# A minibinder against Siphonobacter fasciclin

Target, fasciclin from Siphonobacter (possibly a single domain of the protein): MKKTCFALLTLWATGCVSSQGPSRTSTPSQPTSPAAPASGGRVNIAQHAARSQEHSILTKALKETGFVNTLQNSGPFTVFAPTDSAFHKSPEATALLQPDQMNRLRKVLAYHIVTGVWQTKNFQEALDRGIQRVELRTLAGEYIYVSKNGDQWLVTDKTGHKAKLETTDYAVSNGIVHVTDAVLWP

Starting binder, 66 residues: MSLAELEKMRIPARELPEVVRRIAREENADVYFAPGDPGRYNLFAKFRDDPEDRARAYSIAYDPDA

Predicted starting complex, target first:
Amino acid sequence: MKKTCFALLTLWATGCVSSQGPSRTSTPSQPTSPAAPASGGRVNIAQHAARSQEHSILTKALKETGFVNTLQNSGPFTVFAPTDSAFHKSPEATALLQPDQMNRLRKVLAYHIVTGVWQTKNFQEALDRGIQRVELRTLAGEYIYVSKNGDQWLVTDKTGHKAKLETTDYAVSNGIVHVTDAVLWP
Amino acid sequence: MSLAELEKMRIPARELPEVVRRIAREENADVYFAPGDPGRYNLFAKFRDDPEDRARAYSIAYDPDA
């Protein structure tokens, strides 16, 4: 007797990978004039963080832990990128930046990285099917949980604390970046 | 084989529906796909023995020429 669990028949209809996207670029959504489009394509996750005024702490942490190379050599990835403000919200997050905390910093950063490209439309499809939380396995081996309250996307960490996604679905060459307002704890 | 083990593999696209269907049956899970990047599918699994309204997400690699 077969279990009724195969929605695979819709895979074809919804799996039309929009290749390079319908980016008719009808809208140059660049409200500020960019300093210089140096590369011929999108920057990668690490480059994006380095060019952002909000991610100086994350950029330093990625360099010191060696994750820049991991993100460049593997992938694609989805990164939940805490802002500098997010790091400053707690003394524990600031303490991670001390030289003797390198192993813990490495684990915390890995907890912000998920294999694959996970956009809010993916999470919304799960919610539309009655799922309240989407469980994502991080590179740290522990799970984070994506949910929505009203129109606000949230990520819950293993300690039960919730971070808001301030900016979502930022496409980069090796994945997707979602900006968080708090550091996620494994 | 489990969904977690499948996530570490790359299988022909034509085999993916049958492989996932078999694993879902074995793990007592309801499974559905969402679009991913070329060469990958995003997969949500709701395990029937889990009383929570949650689903585990997997990113599955496939060989598109199959």

## The site

Nothing was measured in the lab: the structures were predicted, and each effect was judged from a computed assessment of the interface.

In the starting complex, the binder's third strand ran alongside a target strand, with binder Ala55 and Ala57 making backbone hydrogen bonds to the stretch from target Arg133 to Glu135. From the binder's second strand, Phe44 lay against target Trp118, Asn122, Ala126 and Val134, while Asn42 hydrogen-bonded to the backbone of target Val117. Each mutant was made from the incumbent, the best design up to that point, and compared with it.

## Strand 3 and the loop after strand 1

The first mutation was binder Ala55 to Ile. Besides pairing with the backbone of target Arg133 and Glu135, this strand 3 alanine rested against target Ile131. The mutant ranked far worse and was dropped. It could not be placed reliably on the target, so there were no new contacts to interpret. A branched side chain may have been too bulky to let the two backbones meet.

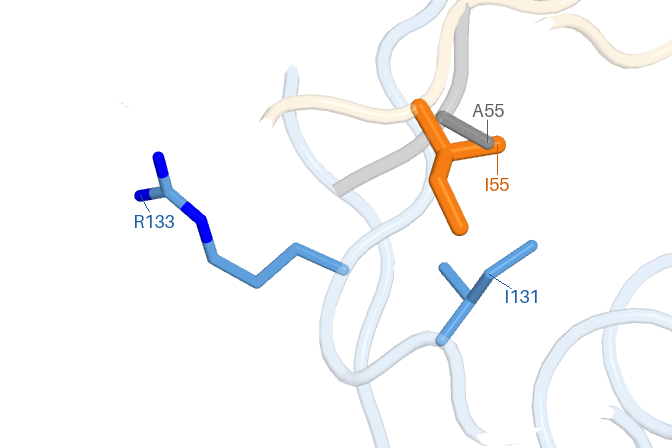
Binder Ala55 to Ile is overlaid on the earlier pose, with the old side chain in gray, the new one in orange, and target Ile131 and Arg133 in blue. In every panel, a dashed line is a polar contact in that particular model; the discussion ignores those that don't recur across predictions.

Binder Ala55 to Phe put an aromatic ring in place of the methyl group beside target Ile131. Predicted binding was much worse, and the starting design remained the incumbent. No dependable arrangement of the complex emerged. Although a ring suits a hydrophobic neighbor chemically, there was probably no room for one here.

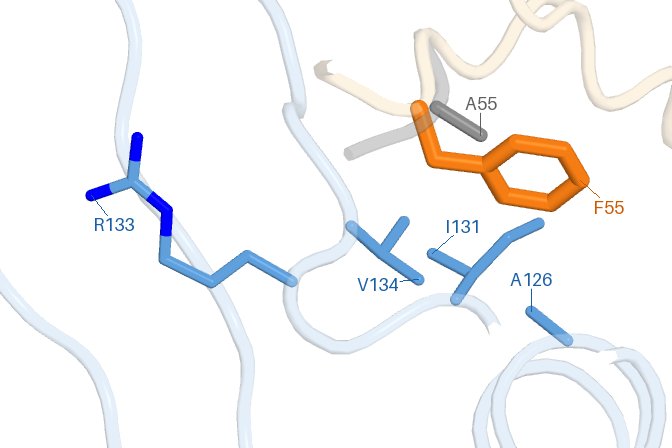
Binder Ala55 to Phe is laid onto the earlier pose among target Ala126, Ile131, Arg133 and Val134.

In the loop after strand 1, binder Ala34 to Val enlarged a residue that only grazed Asn122 and Glu125 on a target helix. This mutant ranked better and became the incumbent. The valine brushed the same residues and also target Trp118, while the binder shifted and its Tyr32 lost contact with target Ile131. Extra nonpolar surface or the altered seating may have helped, but such light contacts did not clearly explain the gain.

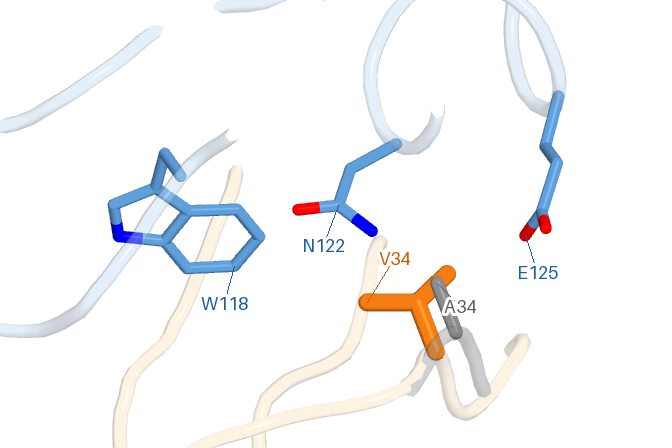
Binder Ala34 to Val is shown with target Trp118, Asn122 and Glu125.

With Val34 in place, binder Ala55 to Met brought a long, flexible side chain to the strand position that touched target Ile131. The mutation was expected to reduce affinity sharply and was not kept. The binder's placement was again uncertain, suggesting that flexibility could not make up for added volume.

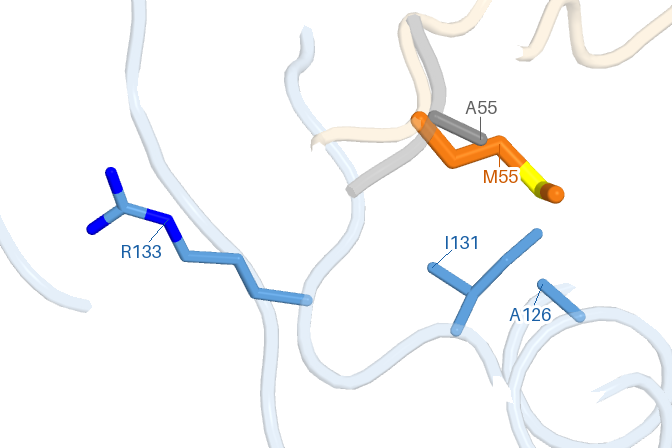
Binder Ala55 to Met is superimposed on the earlier pose near target Ala126, Ile131 and Arg133.

Binder Ala55 to Tyr offered the same neighbor, target Ile131, a ring tipped with a hydroxyl. It ranked far below the incumbent, which kept its alanine. The prediction yielded no trustworthy complex, and a polar tip presumably did nothing to relieve crowding beside the paired strands.

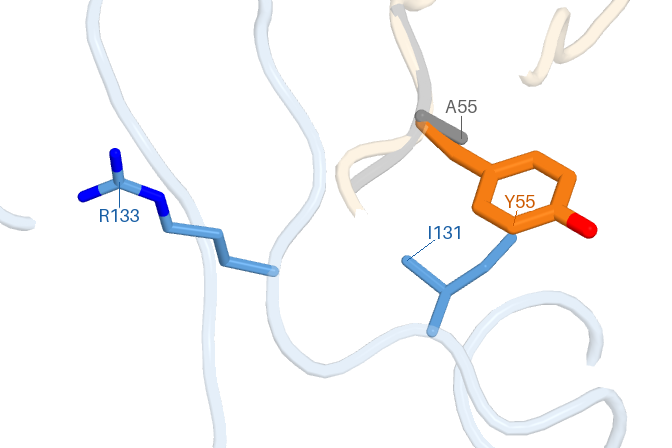
Binder Ala55 to Tyr is set on the earlier pose beside target Ile131 and Arg133.

## Charged residues in and around the sheet

Binder Glu52 to Arg reversed a charge in the loop before strand 3, where the glutamate formed a salt bridge with target Arg133. Predicted binding was essentially unchanged, and Glu52 stayed. The arginine found no lasting partner, and the binder moved, losing the hydrogen bond from its Arg56 to target Tyr143 and the contact of its Ser59 with target Trp118. Binder Arg54 also no longer sat close to the like charge of target Arg133. That relief may have offset the losses, or the original bridge may have contributed little.

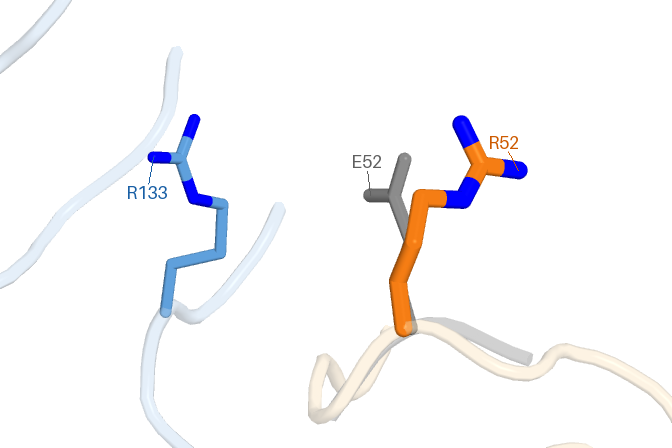
Binder Glu52 to Arg appears with target Arg133.

On strand 2, binder Arg40 to Lys kept the positive charge of a residue that lay against Pro76 in a target loop. The mutant ranked worse and was set aside. Lysine only skimmed target Gly75 and Thr115, and in the shifted complex binder Ser59 parted from target Trp118. Charge alone seemed insufficient: arginine's reach and flat guanidinium group probably suited the proline ring better.

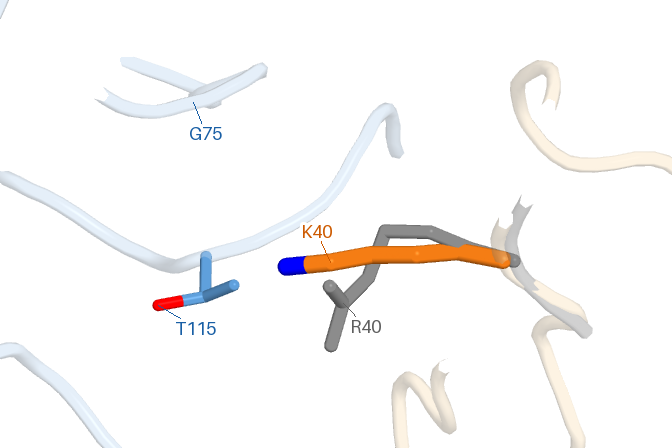
Binder Arg40 to Lys is shown near target Gly75 and Thr115, with the old binder laid onto the new pose.

Binder Arg56 to Gln neutralized a strand 3 residue that made a salt bridge with target Glu135, hydrogen-bonded to target Tyr143 and leaned on both. This was expected to reduce affinity, so the arginine was retained. Glutamine still touched Glu135 but made neither polar interaction. A shorter, uncharged side chain apparently could not serve the acid and the tyrosine as arginine had.

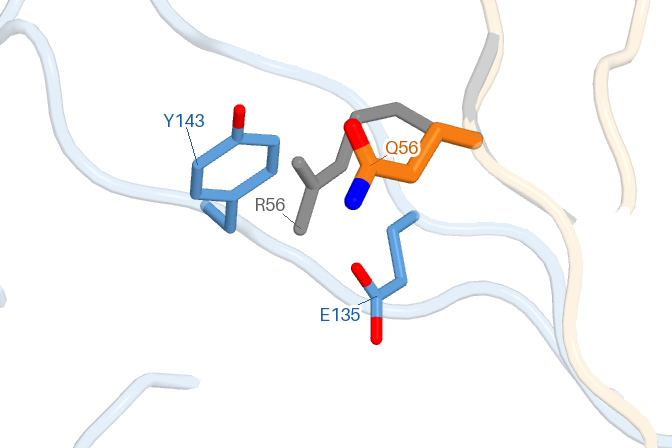
Binder Arg56 to Gln is drawn with target Glu135 and Tyr143.

Binder Asp53 to Gly removed a side chain from the loop entering strand 3. The aspartate had touched target Gln132, and its backbone bonded to those of Gln132 and Arg133. The mutant was predicted to bind better and took over as incumbent. The backbone bonds survived, and binder Ala4, Lys46 and Phe47 gained contacts with target Arg137, Ile131 and Glu135, respectively. Binder Arg54 gave up its packing and salt bridge with target Glu135 but escaped the nearby charge of target Arg133. Glycine's backbone freedom may have let the loop relax and the neighboring surface settle closer.

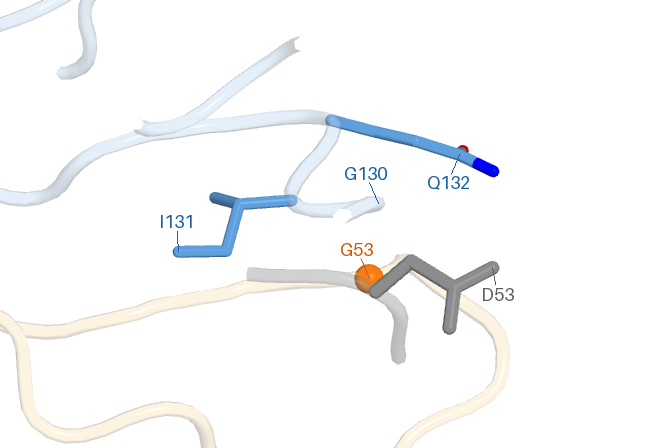
Binder Asp53 to Gly is shown beside target Gly130, Ile131 and Gln132.

In the design now carrying Val34 and Gly53, binder Lys46 to Gln altered the strand 2 residue resting on target Ile131. It ranked far worse, leaving the incumbent in place. Glutamine still reached Ile131, but the binder shifted, losing the Ala4 and Phe47 contacts and the backbone bond from Gly53 to target Gln132. Binder Arg54 regained its salt bridge to target Glu135, and binder Arg56 packed against that acid. Lysine's charge or shape probably supported the overall seating in a way that merely touching Ile131 did not.

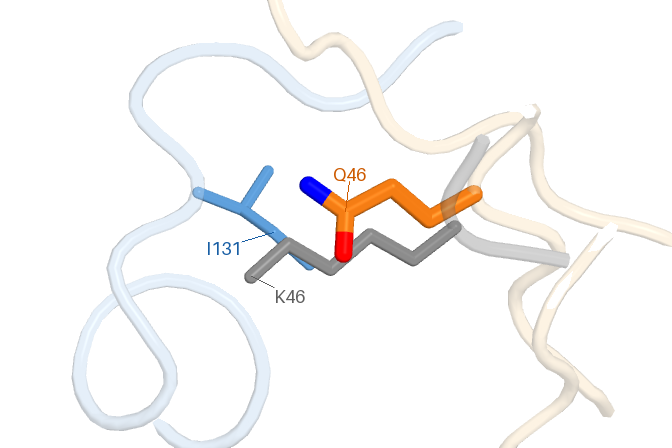
Binder Lys46 to Gln appears with target Ile131, the old binder overlaid on the new pose.

## Positions near target Trp118

Binder Ser59 to Thr added a methyl group to a strand 3 residue in contact with target Trp118. The ranking barely moved, and serine was kept. Threonine touched target Thr115 and Gly116 as well as Trp118. There seemed to be room for the methyl, though the wider contact brought no evident benefit.

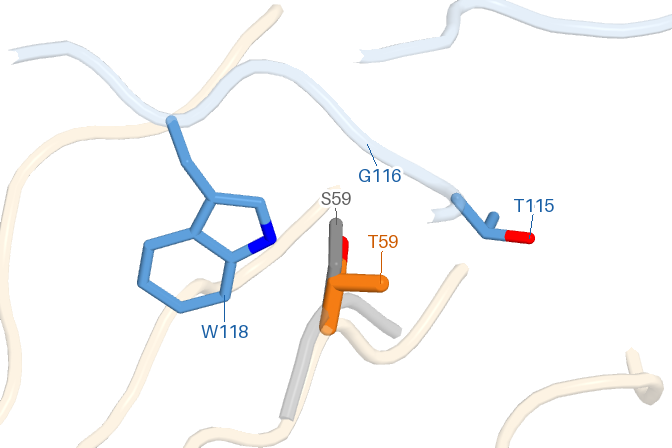
Binder Ser59 to Thr is drawn among target Thr115, Gly116 and Trp118.

Binder Val34 to Ala restored the starting residue at a loop position that, in this incumbent, lay against target Asn122. The mutant was predicted to bind about equally well, so Val34 was carried on. Alanine made only glancing contact with target Asn122 and Glu125, but the binder shifted and the backbone of its Pro35 gained a hydrogen bond to Asn122. That bond may have compensated, or valine's earlier advantage may have mattered less once Gly53 was present.

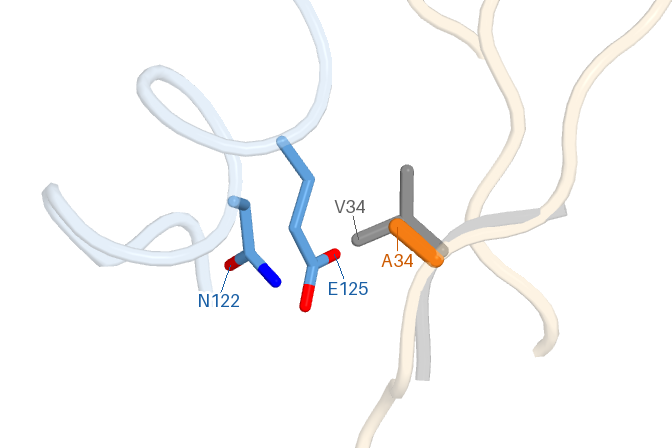
Binder Val34 to Ala is shown with target Asn122 and Glu125, the old binder placed on the new pose.

## Strands 2 and 3

Binder Ala55 to Leu placed a side chain that branches farther from the backbone than isoleucine at the strand-pairing position next to target Ile131. The mutant ranked much worse and was discarded. Its position on the target could not be predicted with confidence, which again pointed to size as the likely obstacle.

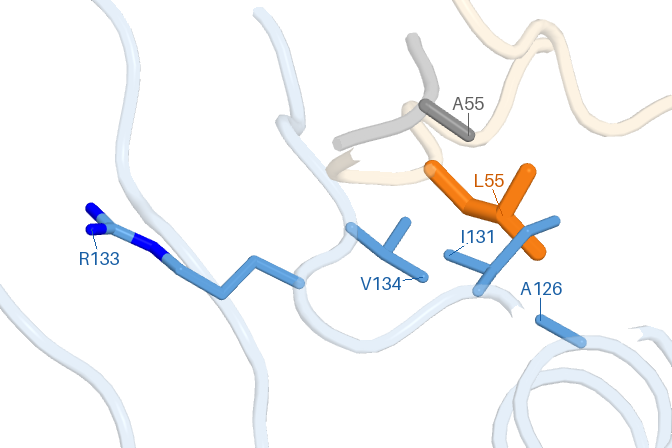
Binder Ala55 to Leu is overlaid on the earlier pose with target Ala126, Ile131, Arg133 and Val134.

Binder Arg56 to Gln was then made in the Gly53 background, where arginine still held its salt bridge to target Glu135 and its hydrogen bond and packing with target Tyr143. Here the expected loss of affinity was large, and Arg56 stayed. Glutamine touched both residues and hydrogen-bonded to Glu135. Elsewhere, binder Ala4 and Phe47 lost their contacts and Gly53 lost its backbone bond to target Arg133. Binder Arg54 bridged to target Glu135 but came near the like charge of Arg133. The penalty may have been greater this time because contacts gained with Gly53 were also undone.

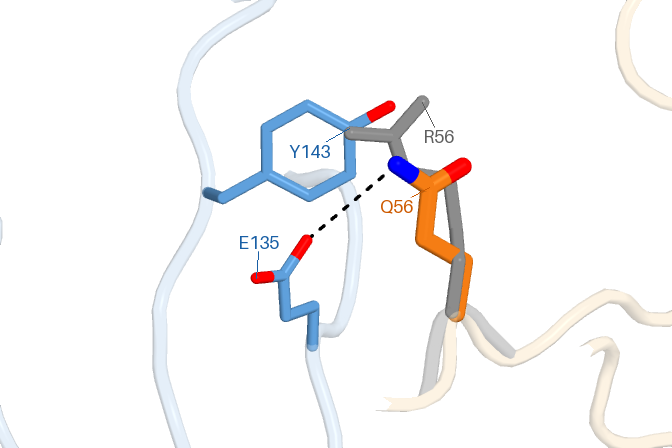
Binder Arg56 to Gln is seen alongside target Glu135 and Tyr143.

Binder Lys46 to Arg preserved the charge of the side chain lying on target Ile131 while broadening its tip. It was predicted to bind far worse, and lysine was retained. Arginine kept the Ile131 contact, but the binder moved, separating its Ala4, Arg40 and Phe47 from target Arg137, Pro76 and Glu135, respectively. Binder Asp37 gained a hydrogen bond to the backbone of target Val117, and target Glu135 gained a salt bridge from binder Arg54 and packing from binder Arg56. Together with the glutamine mutant, this suggested that the position needed lysine's particular combination of a slim chain and a charged end.

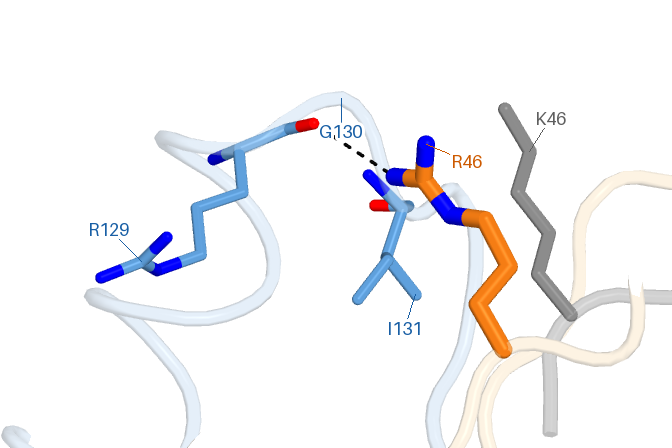
Binder Lys46 to Arg is shown near target Arg129, Gly130 and Ile131, with the old binder superimposed on the new pose.

Binder Tyr41 to Leu exchanged an aromatic side chain for a smaller aliphatic one at a strand 2 position with no consistent target contact. The mutant ranked better and became the incumbent. Leucine made no consistent contact either, so the interface offered no explanation. It may have improved packing within the binder, steadying the strand that carried Arg40, Asn42 and Phe44.

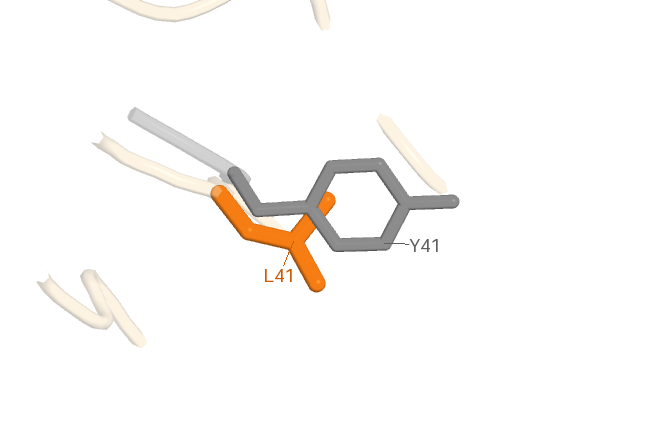
Binder Tyr41 to Leu is shown with no target residue near enough to be drawn.

## The whole interface

The best design combined Ala34 to Val, Asp53 to Gly and Tyr41 to Leu, and it ranked far better than the start, with a confidently predicted interface.

Final binder: MSLAELEKMRIPARELPEVVRRIAREENADVYFVPGDPGRLNLFAKFRDDPEGRARAYSIAYDPDA

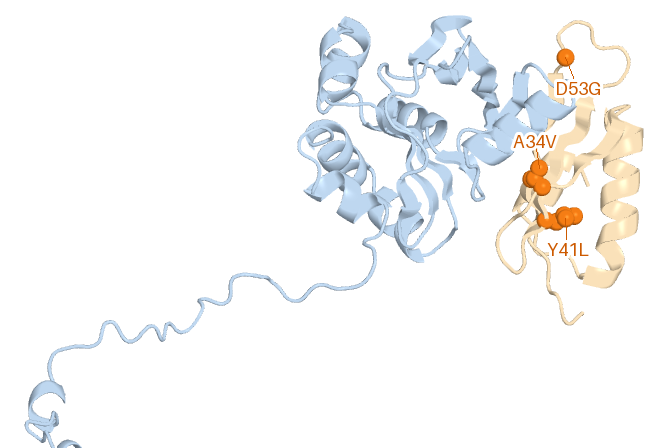
The final complex is shown with the target in pale blue, the binder in pale orange, and the side chains that differ from the start as orange spheres.

The predictions favored a binder that paired its backbone with target Gln132, Arg133 and Glu135 through positions 53, 55 and 57. Glycine was preferred to aspartate at binder position 53. Position 55 appeared to need a small side chain, since Ile, Phe, Met, Tyr and Leu all ranked far below alanine. Beside this pairing, binder Phe44 covered the largely nonpolar patch around target Trp118, and binder Asn42 bonded to the backbone of target Val117, although neither they nor Ala57 were varied.

Among the binder's basic residues, the predictions favored Arg56 facing target Glu135 and Tyr143, Arg40 against target Pro76, and Lys46 on target Ile131. Leucine outranked tyrosine at binder position 41 without engaging the target. Valine's advantage at 34 depended on the background, and positions 52 and 59 each tolerated the one substitution tried. The changes to avoid, by these predictions, were adding bulk at binder position 55, putting neutral glutamine at 46 or 56, and treating lysine and arginine as interchangeable at 40 or 46.